# Edits to a nanobody directed at Halogranum ribosomal protein eS6

An aspartate on an exposed β-strand, offering both its backbone and its carboxylate to a partner, was the most distinctive residue of the site on the target, small ribosomal subunit protein eS6 from Halogranum. Further acidic residues and small nonpolar patches lay around it. The binder was a 120-residue nanobody. Everything said here about structures and binding was derived from computational predictions, and none of it was measured.

Target sequence: MADFKVVVADPDSGNTYQVDVDGQDANRFLGRSIGEEVDGAAVGLDEFTLELTGGSDKAGRPMRKDIAGPNLKEVLLEGGVGYEPSRDGERKRITVRGREVSEETVQINVKALGDGDVATALGEGDAEDEGEDADE

Starting nanobody: EVQLVESGGGLVQAGGSLRLSCAASGFTFSIQPMYWYRQAPGKEREWVAAIYAGGRTDYADSVKGRFTISRDNSKNTVYLQMNSLKPEDTAVYYCNVLARTSAGSYRRYWGQGTQVTVSS

A model of the two together, with the target as the first chain:
């Protein structure tokens, strides 16, 4: 039922990786909010804990940490994502998604926390040290 | 397509040993970390052991010193040697890989599991 693209950021390398998550693993994200942690086992990265940093829904609306729950809300913004004011003090009502992951979510952004190397845990670590070496 | 098939489970008395095998196909086995998990009745799956492409291994504290993970890249097979088995090791054992799809994302794949039962 729930299917998510989980974008895992490795803060040590600056790289990101996409993991397709469904079924029982996807259920571990339902009901969790931006700022909360999920066991990395949910994406097969058991060495890590994942901190939710953001996400978006089916229509591309971003999730906002300051909005409780999983539902849409109109907010009045002076500036920021999705709104650039034409004058100082001008505000606009825009629709954003709350911070809680739901079945309306499509993408979940997370940061990998742990003592491992995310690339190594995915089987990617070998490419970094061999692919650049030229024999002469 | 990724396929994982576990075998080697069975009934054994406490203190005994078993060796589990997981035959793998559908991905580049030699470069992918491989994992063993287990799930006891009524409990969540828990990680047991990992083996990485370079041969490094890691174990859950509860099995450290008793279990040994190994791999044979020529047979595309990962093994779990389980020694000094205890009743609390009773579970279905699964092998697992997180492998890259053709679209470039990663996906988690599981085998069907093999039952290990340790009698007291």
């Amino acid at each position: 039922m729930a299917d998510f693209k989980v974008v895992v950021a490795d803060p040590d390398s600056g790289n990101t990786y996409q993991v397709d998550v469904d079924g029982q693993d996807a259920n571990r994200f339902l009901g969790r909010s931006i700022g909360e942690e999920v066991d990395g086992a949910a994406v097969g990265l058991d060495e890590f804990t994942l901190e939710l940093t953001g996400g978006s829904d089916k229509a591309g609306r971003p999730m906002r940490k300051d909005i409780a729950g999983p539902n849409l809300k109109e907010v009045l913004l002076e500036g920021g994502v999705g709104y650039e004011p034409s004058r100082d003090g001008e505000r606009k009502r825009i629709t954003v998604r709350g911070r809680e992951v739901s079945e309306e979510t499509v993408q979940i952004n997370v940061k990998a926390l742990g003592d491992g190397d995310v690339a190594t845990a995915l089987g990617e670590g070998d490419a970094e040290d061999e692919g650049e070496d030229a024999d002469e | 397509e990724v396929q994982l098939v576990e075998s080697g489970g069975g009934l054994v008395q406490a203190g005994g040993s078993l060796r589990l095998s997981c035959a793998a196909s559908g991905f580049t086995f030699s470069i992918q970390p491989m994992y063993w998990y287990r799930q006891a009745p009524g409990k969540e799956r828990e990680w047991v052991a990992a083996i990485y492409a370079g041969g490094r291994t890691d174990y859950a504290d509860s099995v450290k010193g008793r279990f040994t993970i190994s791999r044979d890249n020529s047979k595309n097979t990962v093994y779990l040697q389980m020694n000094s088995l205890k009743p609390e090791d009773t579970a279905v054992y699964y092998c697992n890989v997180l492998a890259r799809t053709s679209a470039g994302s990663y996906r988690r794949y599981w085998g069907q599991g093999t039952q290990v039962t340790v009698s007291s």

Residues are numbered sequentially along each chain, not by an antibody scheme. In the starting model, Tyr106 of the binder's CDR3 paired its backbone with target Gln18 and Asp20. Binder Arg45, Arg56, Arg100 and Arg107 formed salt bridges with target Asp25, Glu47, Glu124 and Asp22, respectively. Each candidate was made from, and compared with, the best design so far, termed the incumbent.

(1) In the P33V/R100Q variant, the predicted bond with the target was weaker than in the incumbent. Binder Pro33 in CDR1 had rested against target Gly123, and Arg100 in CDR3 had paired with target Glu124. The candidate could not be placed reliably on the target. Neutral glutamine cannot form a salt bridge, a plausible cost, although its effect was not separable from that of the valine.

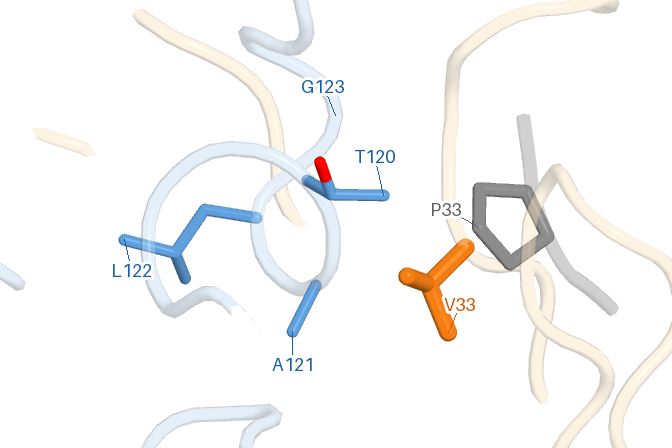
The P33V edit near target Thr120 to Gly123, with the old side chain in gray, the new one in orange and target residues in blue. The close-ups each come from a single predicted structure, whose polar contacts are dashed; a bond that most other predictions lack is treated as absent in the text.

(2) After S105P and R108F, both in CDR3, the computed affinity was lower. Binder Ser105 had touched target Gln18 and hydrogen-bonded to Asp20, while binder Arg108 had bonded to the backbone of target Ala41 and lain against Gly44. No dependable binding geometry emerged. Neither new side chain can donate a hydrogen bond, and proline may also have constrained the loop.

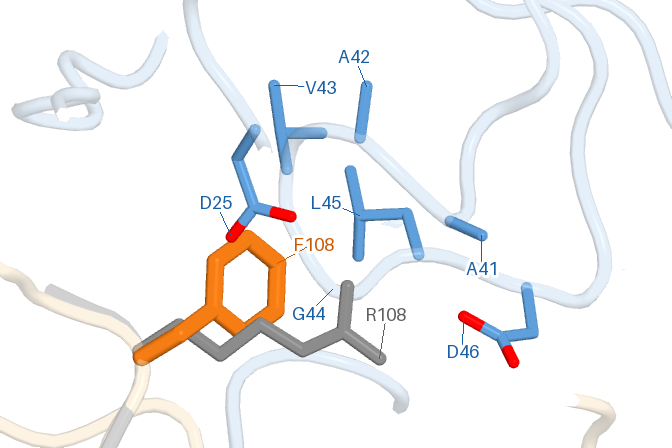
The R108F edit, with the variant laid onto the earlier design's pose, near target Asp25 and Ala41 to Asp46.

(3) Introducing T101S and Y106Q into CDR3 decreased the predicted affinity. Binder Thr101 had only grazed target Asp20, whereas binder Tyr106, besides its backbone pairing, had covered target Val19, Leu122 and Glu124 and hydrogen-bonded to the last. The new contacts were uncertain. Exchanging the ring for a flexible, polar amide seemed the likelier cause, given how little the threonine had touched.

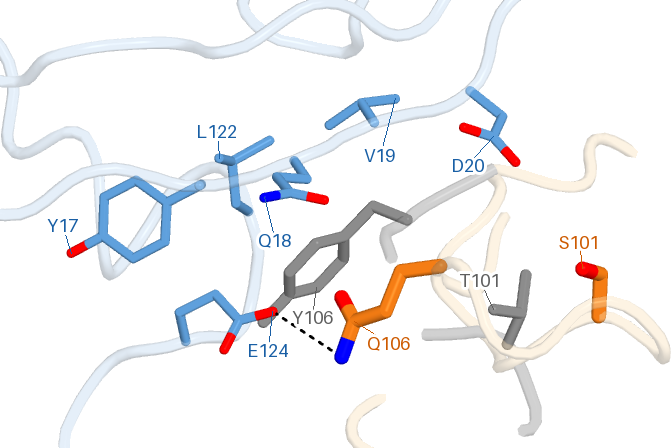
The Y106Q and T101S edits with target Tyr17 to Asp20, Leu122 and Glu124.

(4) In the Q32Y/R108I variant, modelled binding was weaker than in the incumbent. Binder Gln32 in CDR1 had made only glancing contact with target Leu122 and Gly123. The candidate's position was unresolved, but isoleucine could not reproduce the side-chain hydrogen bond an arginine offers to the backbone of target Ala41. This second setback without Arg108 suggested that it mattered, although another edit accompanied its removal each time.

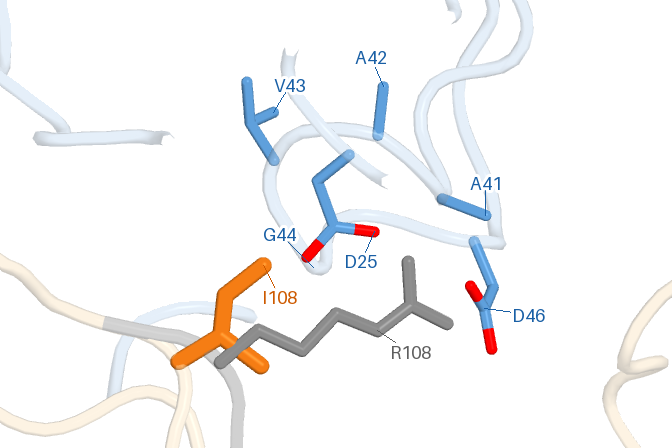
The R108I edit with target Asp25, Ala41 to Gly44 and Asp46.

(5) After T101Q and S105G, the expected affinity was about the same. In CDR3, the longer Gln101 reached target Asp20 and made a hydrogen bond, while Gly105 gave up the serine's bond to that aspartate and merely brushed target Gln18. One bond may have offset the other. The starting design remained the incumbent.

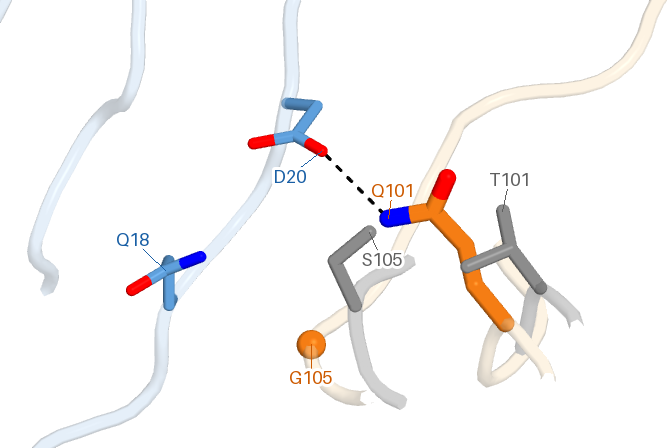
The S105G and T101Q edits with target Gln18 and Asp20.

(6) Introducing L98R and Y106F into CDR3 lowered the computed affinity. Binder Leu98 had sat against target Gly44 and Leu122, and the candidate had no trustworthy placement. Arginine would bring a charge to that nonpolar contact, while phenylalanine lacks the hydroxyl with which tyrosine could bond to target Glu124. This candidate alone could not distinguish the two explanations.

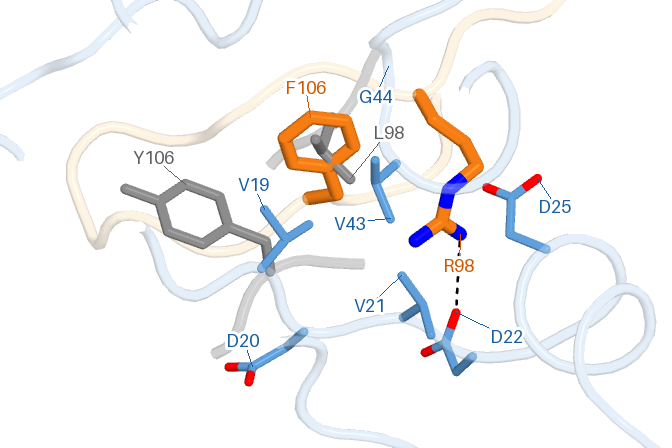
The Y106F and L98R edits with target Val19 to Asp22, Asp25, Val43 and Gly44.

(7) In the D58K/Y106F variant, the predicted bond with the target was stronger than in the incumbent. Binder Asp58 in CDR2 had lacked a steady partner, whereas Lys58 lay against target Glu47 and formed a salt bridge with it. Binder Phe106 lost the hydrogen bond to target Glu124 but kept the backbone pairing and packing, and also touched target Tyr17. The charge reversal plausibly suited this acidic surface, and the tolerance of phenylalanine pointed to L98R as the likelier liability in candidate 6. Both edits were carried forward.

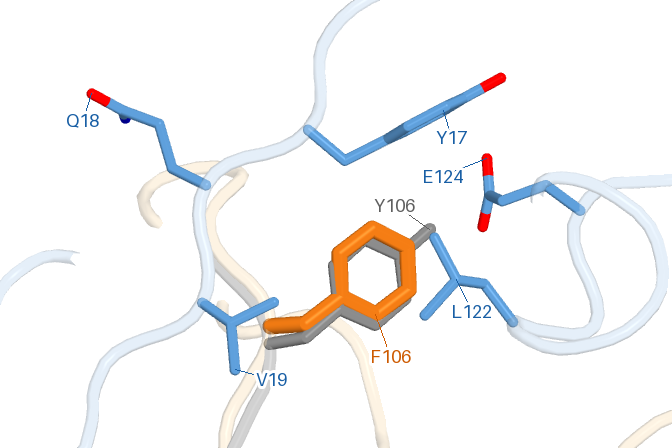
The Y106F edit with target Tyr17, Gln18, Val19, Leu122 and Glu124.

(8) After P33T and F106Y, the modelled affinity was essentially unchanged. Binder Pro33 had by now only skimmed target Thr120, Ala121 and Gly123, and threonine made no lasting contact. Binder Tyr106 regained its hydrogen bond to target Glu124 and lost contact with Tyr17. The two rings appeared roughly interchangeable, which hinted that Lys58 lay behind the preceding gain, though P33T blurred the comparison. The incumbent was retained.

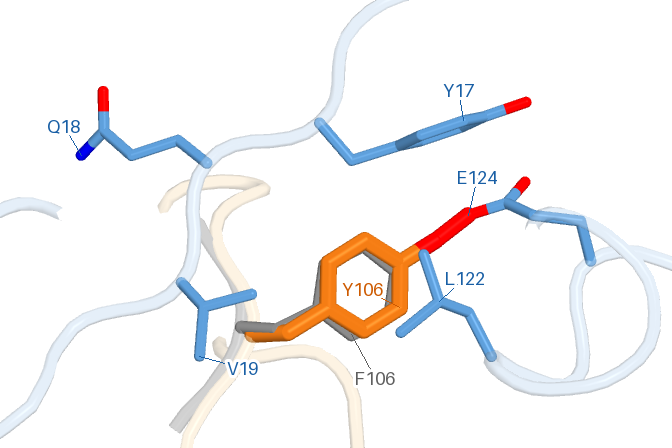
The F106Y edit with target Tyr17, Gln18, Val19, Leu122 and Glu124.

(9) Introducing F106V and R107L into CDR3 sharply decreased the predicted affinity. In the incumbent, binder Arg107 had formed a salt bridge with target Asp20, and binder Phe106 had spanned target Tyr17, Val19, Leu122 and Glu124. No reliable complex was obtained. Leucine removed a positive charge facing an acidic stretch, and valine may have been too short to preserve the packing.

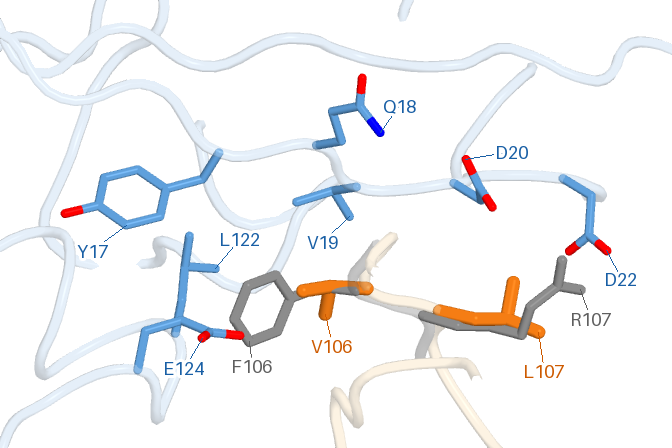
The F106V and R107L edits with target Tyr17 to Asp20, Asp22, Leu122 and Glu124.

(10) In the Y52H/F106I variant, computed binding was far stronger than in the incumbent. In CDR2, Tyr52 had touched and hydrogen-bonded to target Glu47, whereas the smaller His52 bonded to target Asp46. Binder Ile106 kept the backbone pairing and still lay against target Val19, Leu122 and Glu124, so these contacts needed no aromatic ring. Elsewhere, binder Gln32 and Tyr35 gained hydrogen bonds to the backbones of target Gly123 and Gly44, while binder Lys58 lost its salt bridge and Leu98 its contact with target Leu122. The smaller side chains may have let CDR1 settle closer. Both edits were carried forward.

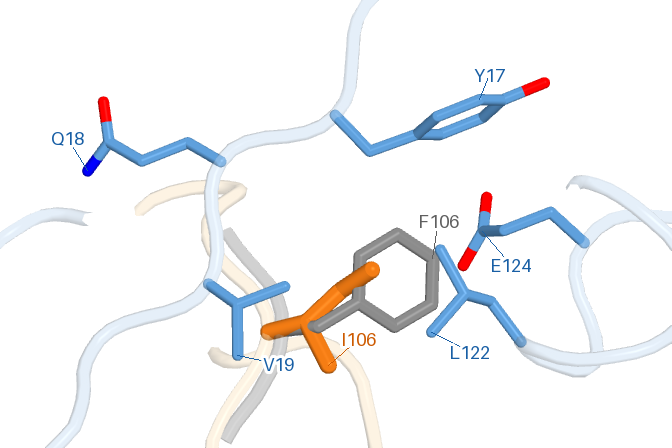
The F106I edit with target Tyr17, Gln18, Val19, Leu122 and Glu124.

(11) After the CDR2 reversions H52Y and K58D, the predicted affinity was much lower. Binder His52 had bonded to target Asp46, and binder Lys58 to the backbone of that residue. The nanobody shifted, leaving its Tyr52 against target Ala121, its Asp58 close to the like charge of target Glu47, and its Gln32 no longer resting on target Gly123. Repulsion and the loss of both hydrogen bonds offered a reasonable explanation.

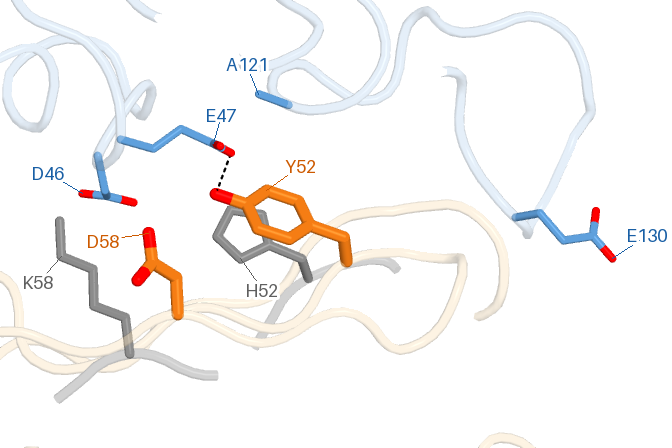
The H52Y and K58D edits with target Asp46, Glu47, Ala121 and Glu130.

(12) Introducing I31T and Y35F into CDR1 increased the expected affinity. Binder Ile31 had leaned on target Ala127, whereas Thr31 scarcely reached target Gly123. Binder Phe35 exchanged the tyrosine's hydrogen bond to the backbone of target Gly44 for packing against Gly44 and Asp46. Binder Gln32 lost its bond to target Gly123, and binder Ile106 its contact with target Leu122. The ring may have fitted more closely without its hydroxyl, but the contacts did not clearly explain the gain. Both edits were carried forward.

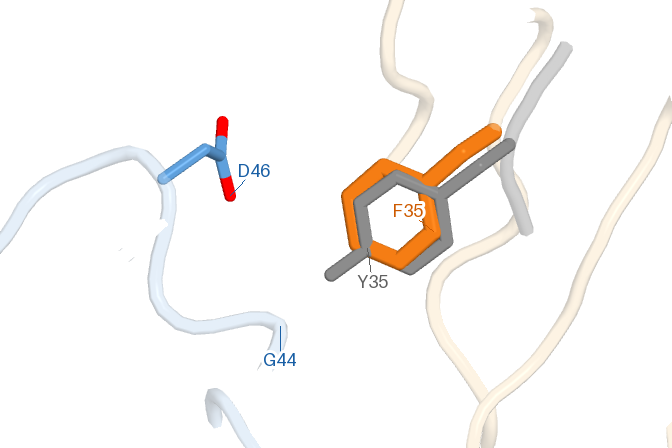
The Y35F edit with target Gly44 and Asp46.

(13) In the Q32R/R107G variant, the modelled bond with the target was far weaker than in the incumbent. Binder Gln32 had bonded to the backbone of target Leu122; arginine bonded instead to that of Gly123 and formed a salt bridge with target Glu124. Binder Gly107 lost the salt bridge that arginine had been making with target Asp22. Despite a few new contacts elsewhere, binder Phe35 came away from target Gly44 and Asp46, and framework Glu44 from target Gln24. As in candidate 9, removal of Arg107 was a plausible cause, and glycine may also have loosened CDR3.

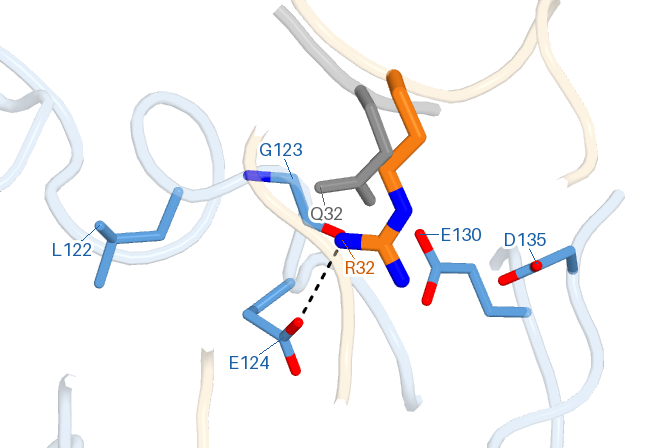
The Q32R edit with target Leu122, Gly123, Glu124, Glu130 and Asp135.

(14) After F35P and I106A, the computed affinity was much lower. Binder Phe35 had covered target Gly44 and Asp46, and binder Ile106 had covered target Val19 and Glu124. The candidate found no well-defined position. Both edits stripped away nonpolar surface, and proline, lacking a backbone amide hydrogen, may have disturbed the strand at the end of CDR1.

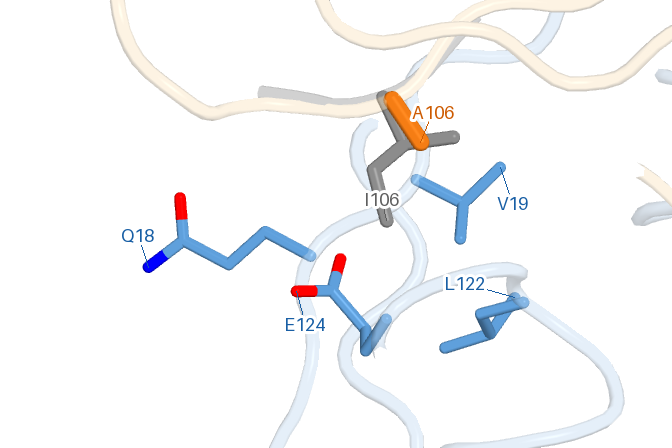
The I106A edit with target Gln18, Val19, Leu122 and Glu124.

(15) Introducing H52Y and I106Y greatly decreased the predicted affinity. Binder Tyr52 kept the histidine's hydrogen bond to target Asp46 and contact with Glu47. Binder Tyr106 kept the backbone pairing and contact with target Val19, touching Leu122 in place of Glu124. These local contacts explained little. Elsewhere, binder Leu98, Arg107 and Arg108 gained contacts, but binder Phe35 left target Gly44, framework Glu44 left target Gln24, and binder Lys58 lost its bond to the backbone of target Asp46. The bulkier rings may have changed how the whole nanobody sat.

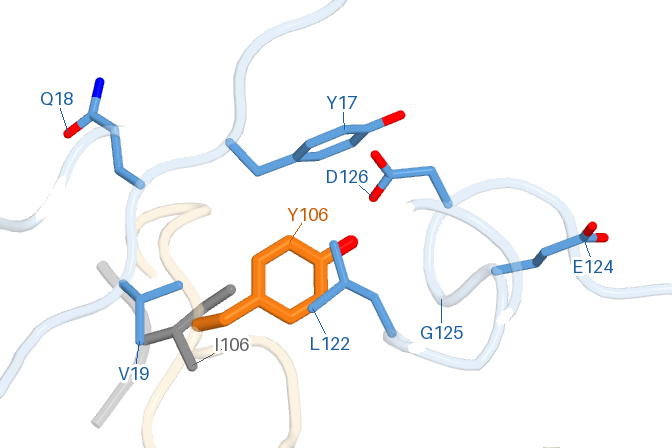
The I106Y edit with target Tyr17 to Val19, Leu122 and Glu124 to Asp126.

Candidate 12 was the best design overall. It carried I31T, Y35F, Y52H, D58K and Y106I, and was predicted to bind far more strongly than the starting nanobody, with a confidently modelled interface.

Final nanobody: EVQLVESGGGLVQAGGSLRLSCAASGFTFSTQPMFWYRQAPGKEREWVAAIHAGGRTKYADSVKGRFTISRDNSKNTVYLQMNSLKPEDTAVYYCNVLARTSAGSIRRYWGQGTQVTVSS

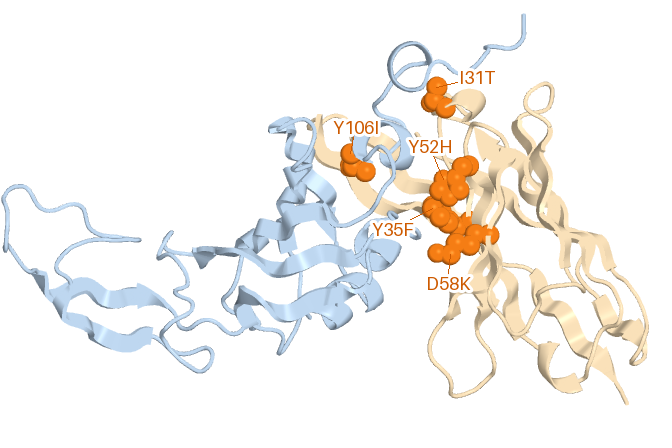
The whole final complex, with the target in pale blue, the binder in pale orange and the side chains that differ from the start as orange spheres.

The predictions favored a binder whose CDR3 paired its backbone with target Gln18 and Asp20 through position 106, with a medium-sized nonpolar side chain there to cover target Val19 and a nearby hydrogen-bond donor, such as Ser105, for Asp20. They also favored positive charge against the acidic surface: binder Arg56, Arg100, Arg107 and Arg108 bridged to target Glu47, Glu124, Asp22 and Asp25, respectively, while binder Lys58 and the compact His52 bonded to target Asp46. Nonpolar Phe35 and Leu98 of the binder covered the patch around target Gly44. Binder Gln32 bonded to the backbone of target Leu122, and framework Glu44 and Arg45 engaged target Arg28 and Gln24.

Because edits came in pairs, these preferences remained inferences. The predictions disfavored candidates that removed CDR3 arginines, charged position 98, returned an acid to position 58, or put proline at 35 or 105. The same held for those with a polar amide or a side chain smaller than isoleucine at 106, and for those that restored tyrosine at 52 once His52 and Ile106 were in place.